# Nanobody edits against a winged helix DNA-binding domain-containing protein

The target is a winged helix DNA-binding domain-containing protein from Actinomycetes.

Target sequence: MSDLDPIIHPLNRFKICATLNAFGATQGGEVNREMKFAMLRDRTELSDATLSKQLGALEQAGYVTRFREYGTSRAKDSVWVALTEQGKIAFDGHLAALKALAEG

Starting nanobody, numbered sequentially along the chain: QVQLQESGGGLVQPGGSLRLSCAASGFIFSVYAMYWVRQAPEKGLEWVSTIRSNGRKTYYKDSVKGRFTVSRDNAKNTLYLQMNSLKPEDAAQYYCAKEDLSGGGDDPPTFSRGQGTQVTVSS

Folding the sequences together gives this model.
């Protein structure tokens, strides 16, 4: 029986994980899809500072990964975000726990 | 505390090979992209290679493509650089590095790196 995940339960971190999951930004899939930081920020409606802080907490839990793409132009200095395989499993478990709680 | 420790450097002849290792601790290695950078005397740090957190994508400076191979073993928290067909221009102190990301890139990137390991190429 799944319990709520205390790392994912705070609303801002839940919004981040849910957005990444809905976009399919996970490492474990057949397509290695990722979401740009700016898109994640816009969809979660978080500030740059808040999003970066919340991603840091998710990284420390092993649930997200960030990657800066370097290049010769500014367009290539982008930060990409995805759920790790562990993060996807944790999010699915958290969501199941929320659904169970709502039914009970 | 982030700790990175490089090893495997040494002296080789042109055309020779070396394999560098980097032992990582103090952070969740498997969620970070890792980098090899190098510094020759009187030069700044130069990017050499990048490997994504799951090891599935690698990137190389043009001058080392086909000669160097970056890899990682996430179960052992270890990063590797296989260097083949070494040239005098490859001689440098080699560092493994982890970027300390601050979000969308508003701040300049900063890196955590180790003490480095010396690679010397001479005939």
């Amino acid at each position: 029986m799944s319990d709520l995940d205390p790392i994912i339960h705070p609303l801002n971190r839940f919004k981040i994980c849910a957005t990444l999951n809905a976009f399919g930004a996970t490492q474990g899939g057949e397509v290695n899809r990722e979401m740009k930081f700016a898109m994640l920020r816009d969809r979660t409606e978080l500030s740059d500072a808040t999003l970066s802080k919340q991603l840091g907490a998710l990284e420390q839990a092993g649930y997200v990964t960030r990657f800066r793409e370097y290049g010769t132009s500014r367009a290539k200095d982008s930060v990409w975000v995805a759920l790790t395989e562990q993060g996807k499993i944790a999010f699915d478990g958290h969501l199941a726990a929320l659904k169970a709680l709502a039914e009970g | 505390q982030v700790q990175l420790q490089e090893s495997g450097g040494g002296l080789v002849q042109p055309g020779g090979s070396l394999r560098l290792s980097c032992a990582a601790s103090g952070f969740i290695f498997s969620v970070y992209a890792m980098y090899w950078v190098r510094q020759a005397p009187e030069k700044g740090l130069e990017w050499v290679s990048t490997i994504r957190s799951n090891g599935r994508k690698t990137y190389y400076k043009d001058s080392v493509k086909g000669r160097f191979t970056v890899s990682r073993d996430n179960a052992k928290n270890t990063l590797y650089l296989q260097m083949n067909s070494l040239k005098p221009e490859d001689a440098a102190q080699y560092y493994c590095a982890k970027e300390d990301l601050s979000g969308g890139g508003d701040d300049p990137p900063t890196f955590s790196r180790g003490q480095g390991t010396q690679v010397t190429v001479s005939s």

All structures and outcomes here are computed, and none is measured by experiment.

## S102D

Binder S102, in CDR3, hydrogen bonds through its backbone to S52 on a target helix. In simulations of the complex, the S102D candidate is predicted to bind less favorably than the starting design, which remains the running best. The variant cannot be placed reliably on the target, so no contacts explain the result.

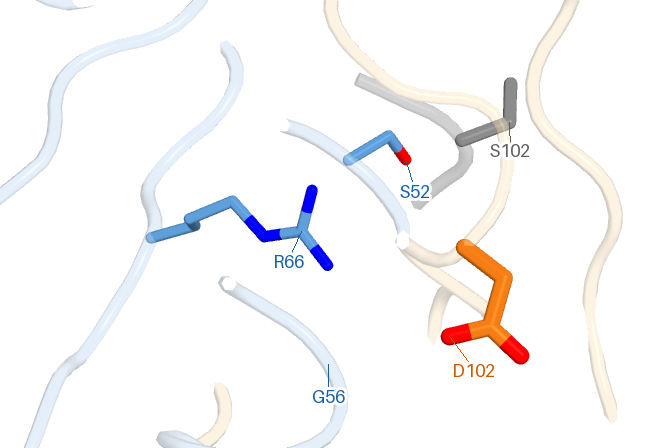
S102D with target S52, G56 and R66, showing the old side chain in gray, the new one in orange and target residues in blue. These views use one predicted model apiece and draw its polar contacts as dashes; a bond that most other predictions lack is treated as absent in the text.

## F111Y

Binder F111, in CDR3, only grazes Y70 in a target loop. The F111Y candidate behaves as an improved binder in the predictions, and the edit is carried forward.

Y111 hydrogen bonds to target Y70, so the added hydroxyl probably anchors a loose contact. Binder Y35 also gains a hydrogen bond to the target's R68 backbone, and binder W47 and L101 meet target Y70 and F67, respectively. Some contacts go, including the bond from binder E99 to Y70.

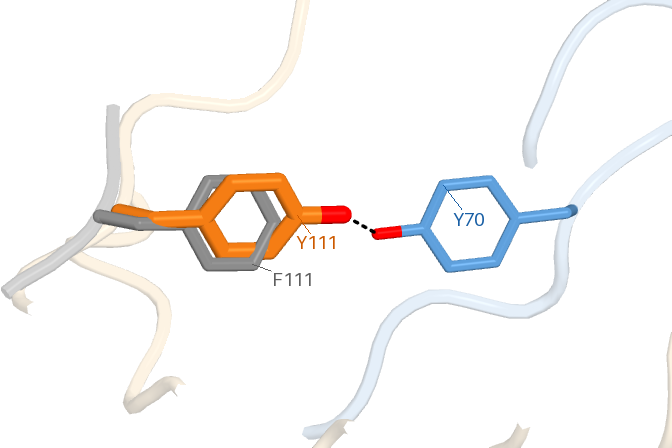
F111Y beside target Y70.

## G103Y, G104Y and Y111W

In CDR3, G103 brushes target F37, S52 and V79, G104 makes a backbone-to-backbone hydrogen bond with V79, and Y111 bonds to target Y70. Predicted affinity after G103Y, G104Y and Y111W is reduced, so the running best stands.

W111 still bonds to Y70, and the Y103 backbone bonds to S52. Y104 lies against target F37 and D48 but loses the V79 pairing. Two bulky rings may restrict a flexible turn, though the three effects cannot be separated.

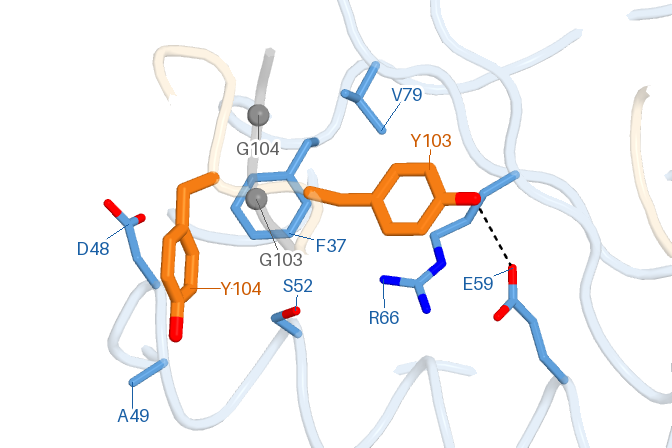
G103Y and G104Y with target F37, D48, S52 and V79.

## Y32F, L101W and T110S

Y32 in CDR1 rests against target E59. In CDR3, L101 covers the target's strand residues R66, F67 and V79, while T110 has no lasting partner. The candidate with Y32F, L101W and T110S is modelled to bind more favorably than the running best, and all three edits are kept.

F32 stays against E59 and S110 remains free. W101 keeps the leucine's partners and adds target R68, although binder G104 and D107 lose backbone hydrogen bonds. The broad indole plausibly suits this surface of hydrophobic groups and arginine stems, but no edit is isolated here.

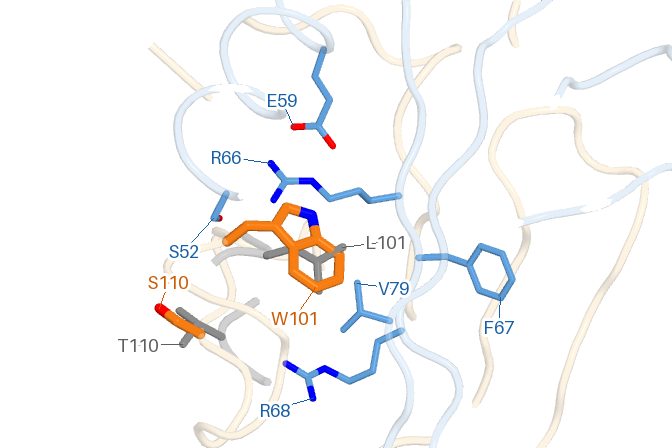
L101W and T110S with target R66, F67, R68 and V79.

## Y35F, G105F and Y111H

Y35 in CDR1 contacts target R68 and Y70 and hydrogen bonds to the R68 backbone. In CDR3, the G105 backbone bonds to R68, and Y111 to Y70. With Y35F, G105F and Y111H, the candidate is predicted to be a severely compromised binder and is dropped.

F35 hardly reaches Y70, H111 disengages, and F105 lies against target F37 and K76. Losing the hydrogen bonds around R68 and Y70 together is the likely cost.

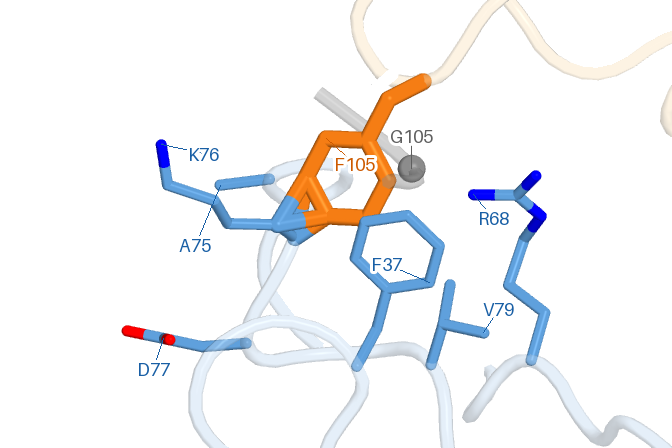
G105F with target F37, R68, K76 and V79.

## F32Y, G103Y and P109D

Binder F32 contacts target E59, G103 skims target F37, D48 and S52, and P109 in CDR3 nestles against target R68 and Y70. Computed affinity after F32Y, G103Y and P109D is greatly reduced, and none is kept.

Y32 retains E59, Y103 just reaches target A49, and D109 holds neither of the proline's partners. The missing proline ring is a reasonable suspect, since it both offers a nonpolar surface and stiffens the loop.

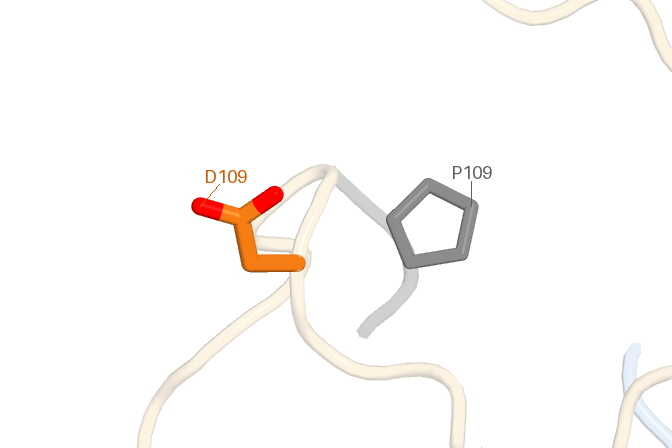
P109D, with the old binder laid onto the new pose and no target residue close enough to draw.

## W101S

Binder W101 spans target R66, F67, R68 and V79. The W101S candidate is predicted to bind far less favorably than the running best, so tryptophan stays.

S101 offers only a backbone hydrogen bond to target S52, as does its neighbor S102. Binder G105 loses its bond to R68, and P109 its contact with target Y70. This single edit suggests that the large side chain both covers the strands and supports the rest of CDR3.

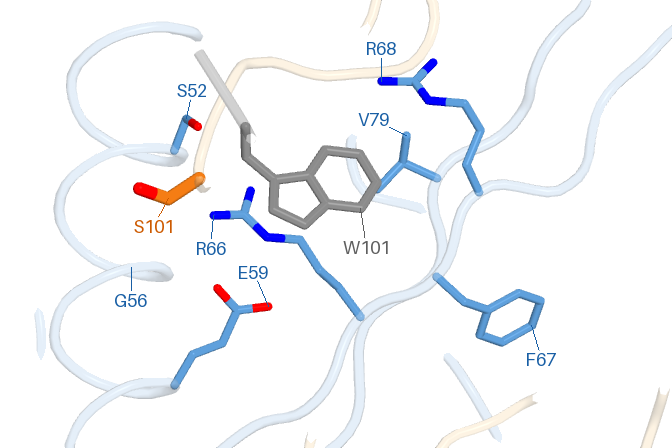
W101S with target S52, R66, F67, R68 and V79.

## P109Y

Binder P109 sits against target R68 and Y70. The P109Y candidate behaves as a much weaker binder in the model, and proline is retained.

Y109 finds no stable partner, and binder W101 loses target F67. A larger ring apparently cannot replace proline's compact shape or its constraint on the backbone.

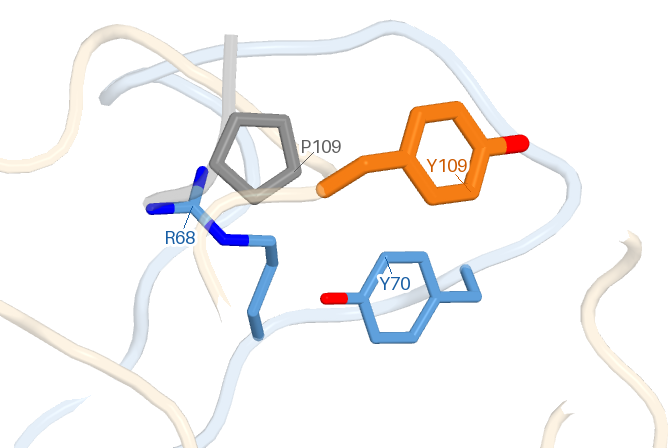
P109Y with target R68 and Y70.

## F32Y, Y59I and P109D

Binder F32 touches target E59, Y59 in CDR2 leans on target F67, and P109 meets target R68 and Y70. Predicted affinity after F32Y, Y59I and P109D falls sharply, leaving the running best unchanged.

Y32 keeps its contact, but I59 and D109 both disengage. Those losses probably outweigh new contacts from binder I28 and N54 to target Q60 and Q27, respectively.

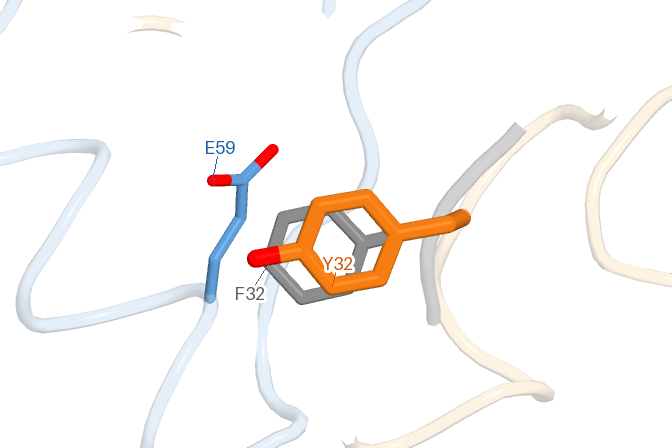
F32Y beside target E59.

## R52K

R52 in CDR2 lies against target E34 and F67, forming a salt bridge with E34. In simulations, the R52K candidate is predicted to bind more favorably than the running best, and it takes that place.

K52 preserves the salt bridge and the F67 contact, with less packing against E34, and binder V31 gains target E59. The slimmer cation may fit more easily between the acidic loop and the aromatic ring, but the contacts do not clearly explain the gain.

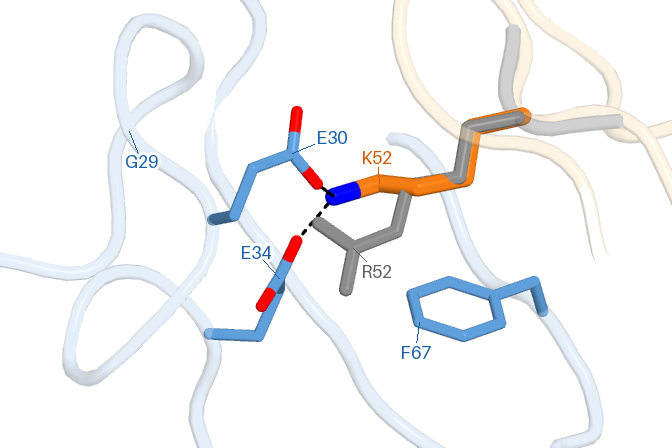
R52K with target G29, E30, E34 and F67.

## F32T, K57H and P109E

Binder F32 rests on target E59 and P109 on target R68 and Y70, while K57 in CDR2 has no regular partner. The candidate carrying F32T, K57H and P109E is modelled as a greatly compromised binder and is set aside.

H57 gains a hydrogen bond to target N32, but T32 and E109 lose their contacts, and binder Y35 no longer lies against R68. The new bond seems too little to repay the lost packing.

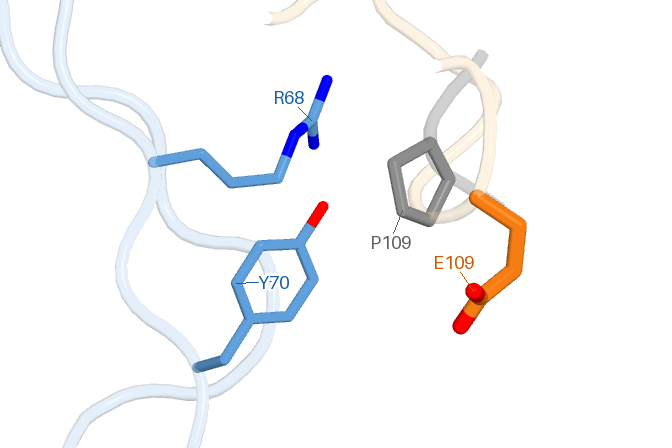
P109E with target R68 and Y70.

## F32P, K57R and G104R

Binder F32 contacts target E59, K57 is unengaged, and G104 lightly touches target F37, D48 and V79. Expected affinity after F32P, K57R and G104R is much reduced, so the running best holds.

P32 only grazes target T65, R57 brushes target N32 and E34, and R104 settles on nothing. Binder S53 and G105 lose their bonds to target T65 and R68, respectively. Adding a proline and removing a glycine may distort both loops.

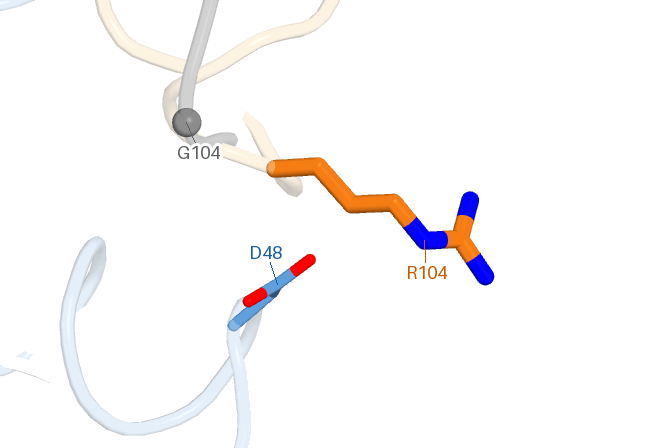
G104R near target D48, with the old binder laid onto the new pose.

## V31Q

V31 in CDR1 fits against target E59 and G62, and its backbone hydrogen bonds to target T65. The V31Q candidate is modelled to bind far less favorably than the running best, so valine stays.

Q31 keeps G62 and T65 and adds a bond to target Q86, but loses E59. Binder S53 also loses its bond to T65, and Y35 its packing against target R68. A compact nonpolar side chain probably seats this edge better than a long polar one.

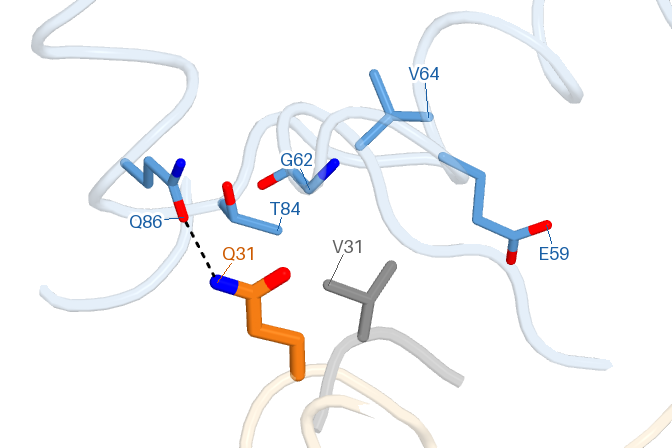
V31Q with target E59, G62, V64, T84 and Q86.

## V31P, S53T and Y111R

Binder V31 touches target E59 and G62 and bonds to T65. S53 in CDR2 hydrogen bonds to target Q27 and T65, and Y111 to target Y70. With V31P, S53T and Y111R, the candidate is predicted to be a far poorer binder and is discarded.

No dependable arrangement of the complex emerges, so any explanation is tentative. Proline lacks a backbone amide hydrogen and could disturb the T65 bond, but either other edit might be responsible.

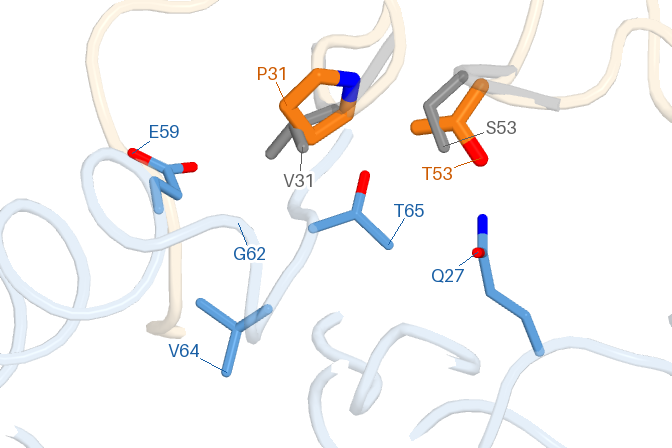
V31P and S53T laid onto the earlier design's pose, with target Q27, E59, G62 and T65.

## V31R, F32Y and G104K

Binder V31 and F32 share target E59, with V31 also engaging target G62 and T65, while G104 skims target F37, D48 and V79. Computed affinity after V31R, F32Y and G104K drops steeply, and the edits are not kept.

R31 lies along target Q60, A61 and G62 and bonds to the Q60 backbone, giving up E59 and T65. Y32 keeps E59, K104 meets D48, and binder S53 loses target Q27. As with glutamine, a long side chain at position 31 may unseat this edge.

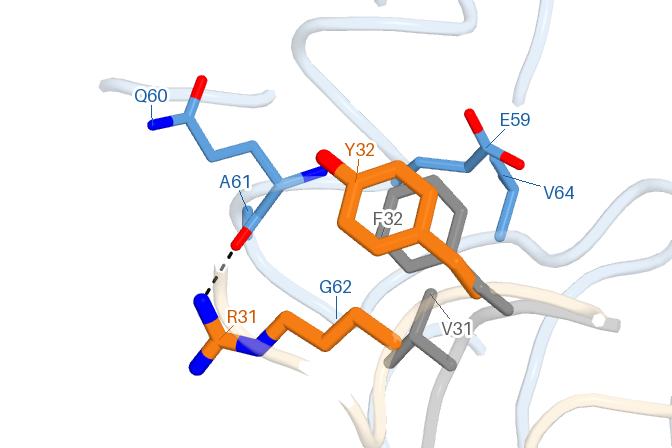
V31R and F32Y with target E59, Q60, A61 and G62.

## K52R, W101F and G103Y

Binder K52 engages target E34 and F67, W101 covers target R66, F67, R68 and V79, and G103 brushes target F37, D48 and S52. The candidate with K52R, W101F and G103Y is predicted to bind less favorably than the running best, which is retained.

R52 keeps the lysine's contacts, F101 misses R68, and Y103 meets target D48 and A49. The backbone bond to R68 passes from binder G105 to D106, which no longer sits near the like-charged D48. The return to arginine and the smaller ring may both contribute to the decline.

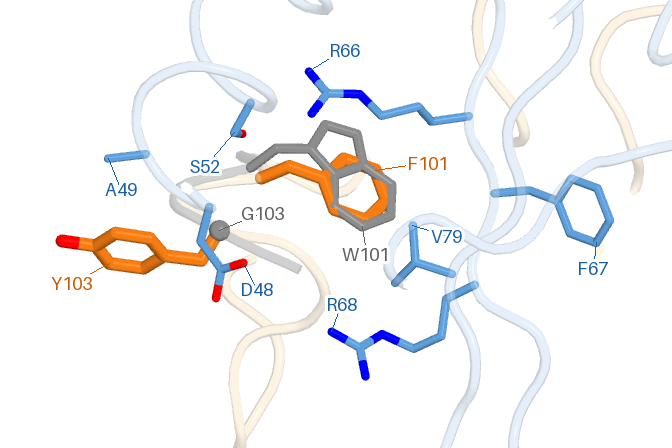
W101F and G103Y with target D48, A49, R66, F67, R68 and V79.

## What the predictions favor

The overall best carries Y32F, R52K, L101W, T110S and F111Y. It is predicted to bind far better than the start, with a confidently modelled interface.

Final sequence: QVQLQESGGGLVQPGGSLRLSCAASGFIFSVFAMYWVRQAPEKGLEWVSTIKSNGRKTYYKDSVKGRFTVSRDNAKNTLYLQMNSLKPEDAAQYYCAKEDWSGGGDDPPSYSRGQGTQVTVSS

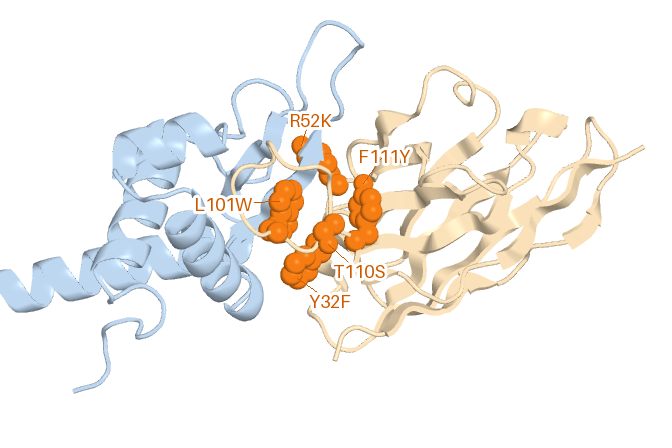
The final complex, with the target pale blue, the binder pale orange and side chains that differ from the start as orange spheres.

The predictions favor a binder that covers the target from R66 to Y70. That means a broad aromatic at binder position 101, preferably tryptophan, proline at 109, and a hydrogen-bonding tyrosine at 111. Around them, binder A33 and Y59 meet target F67, Y35 and framework W47 meet target Y70, and E99 forms a salt bridge with target R68, although none of these supporting residues is tested alone.

Elsewhere, the models prefer lysine to arginine at binder position 52, opposite target E34, and compact valine at 31. A ring at 32 maintains contact with target E59, and binder S53 bridges target Q27 and T65.

They disfavor long polar side chains at 31, serine at 101, aspartate at 102 and replacement of P109. Bulky substitutes for the binder's glycines at 103 to 105 also appear only in poorer candidates, though always alongside other edits.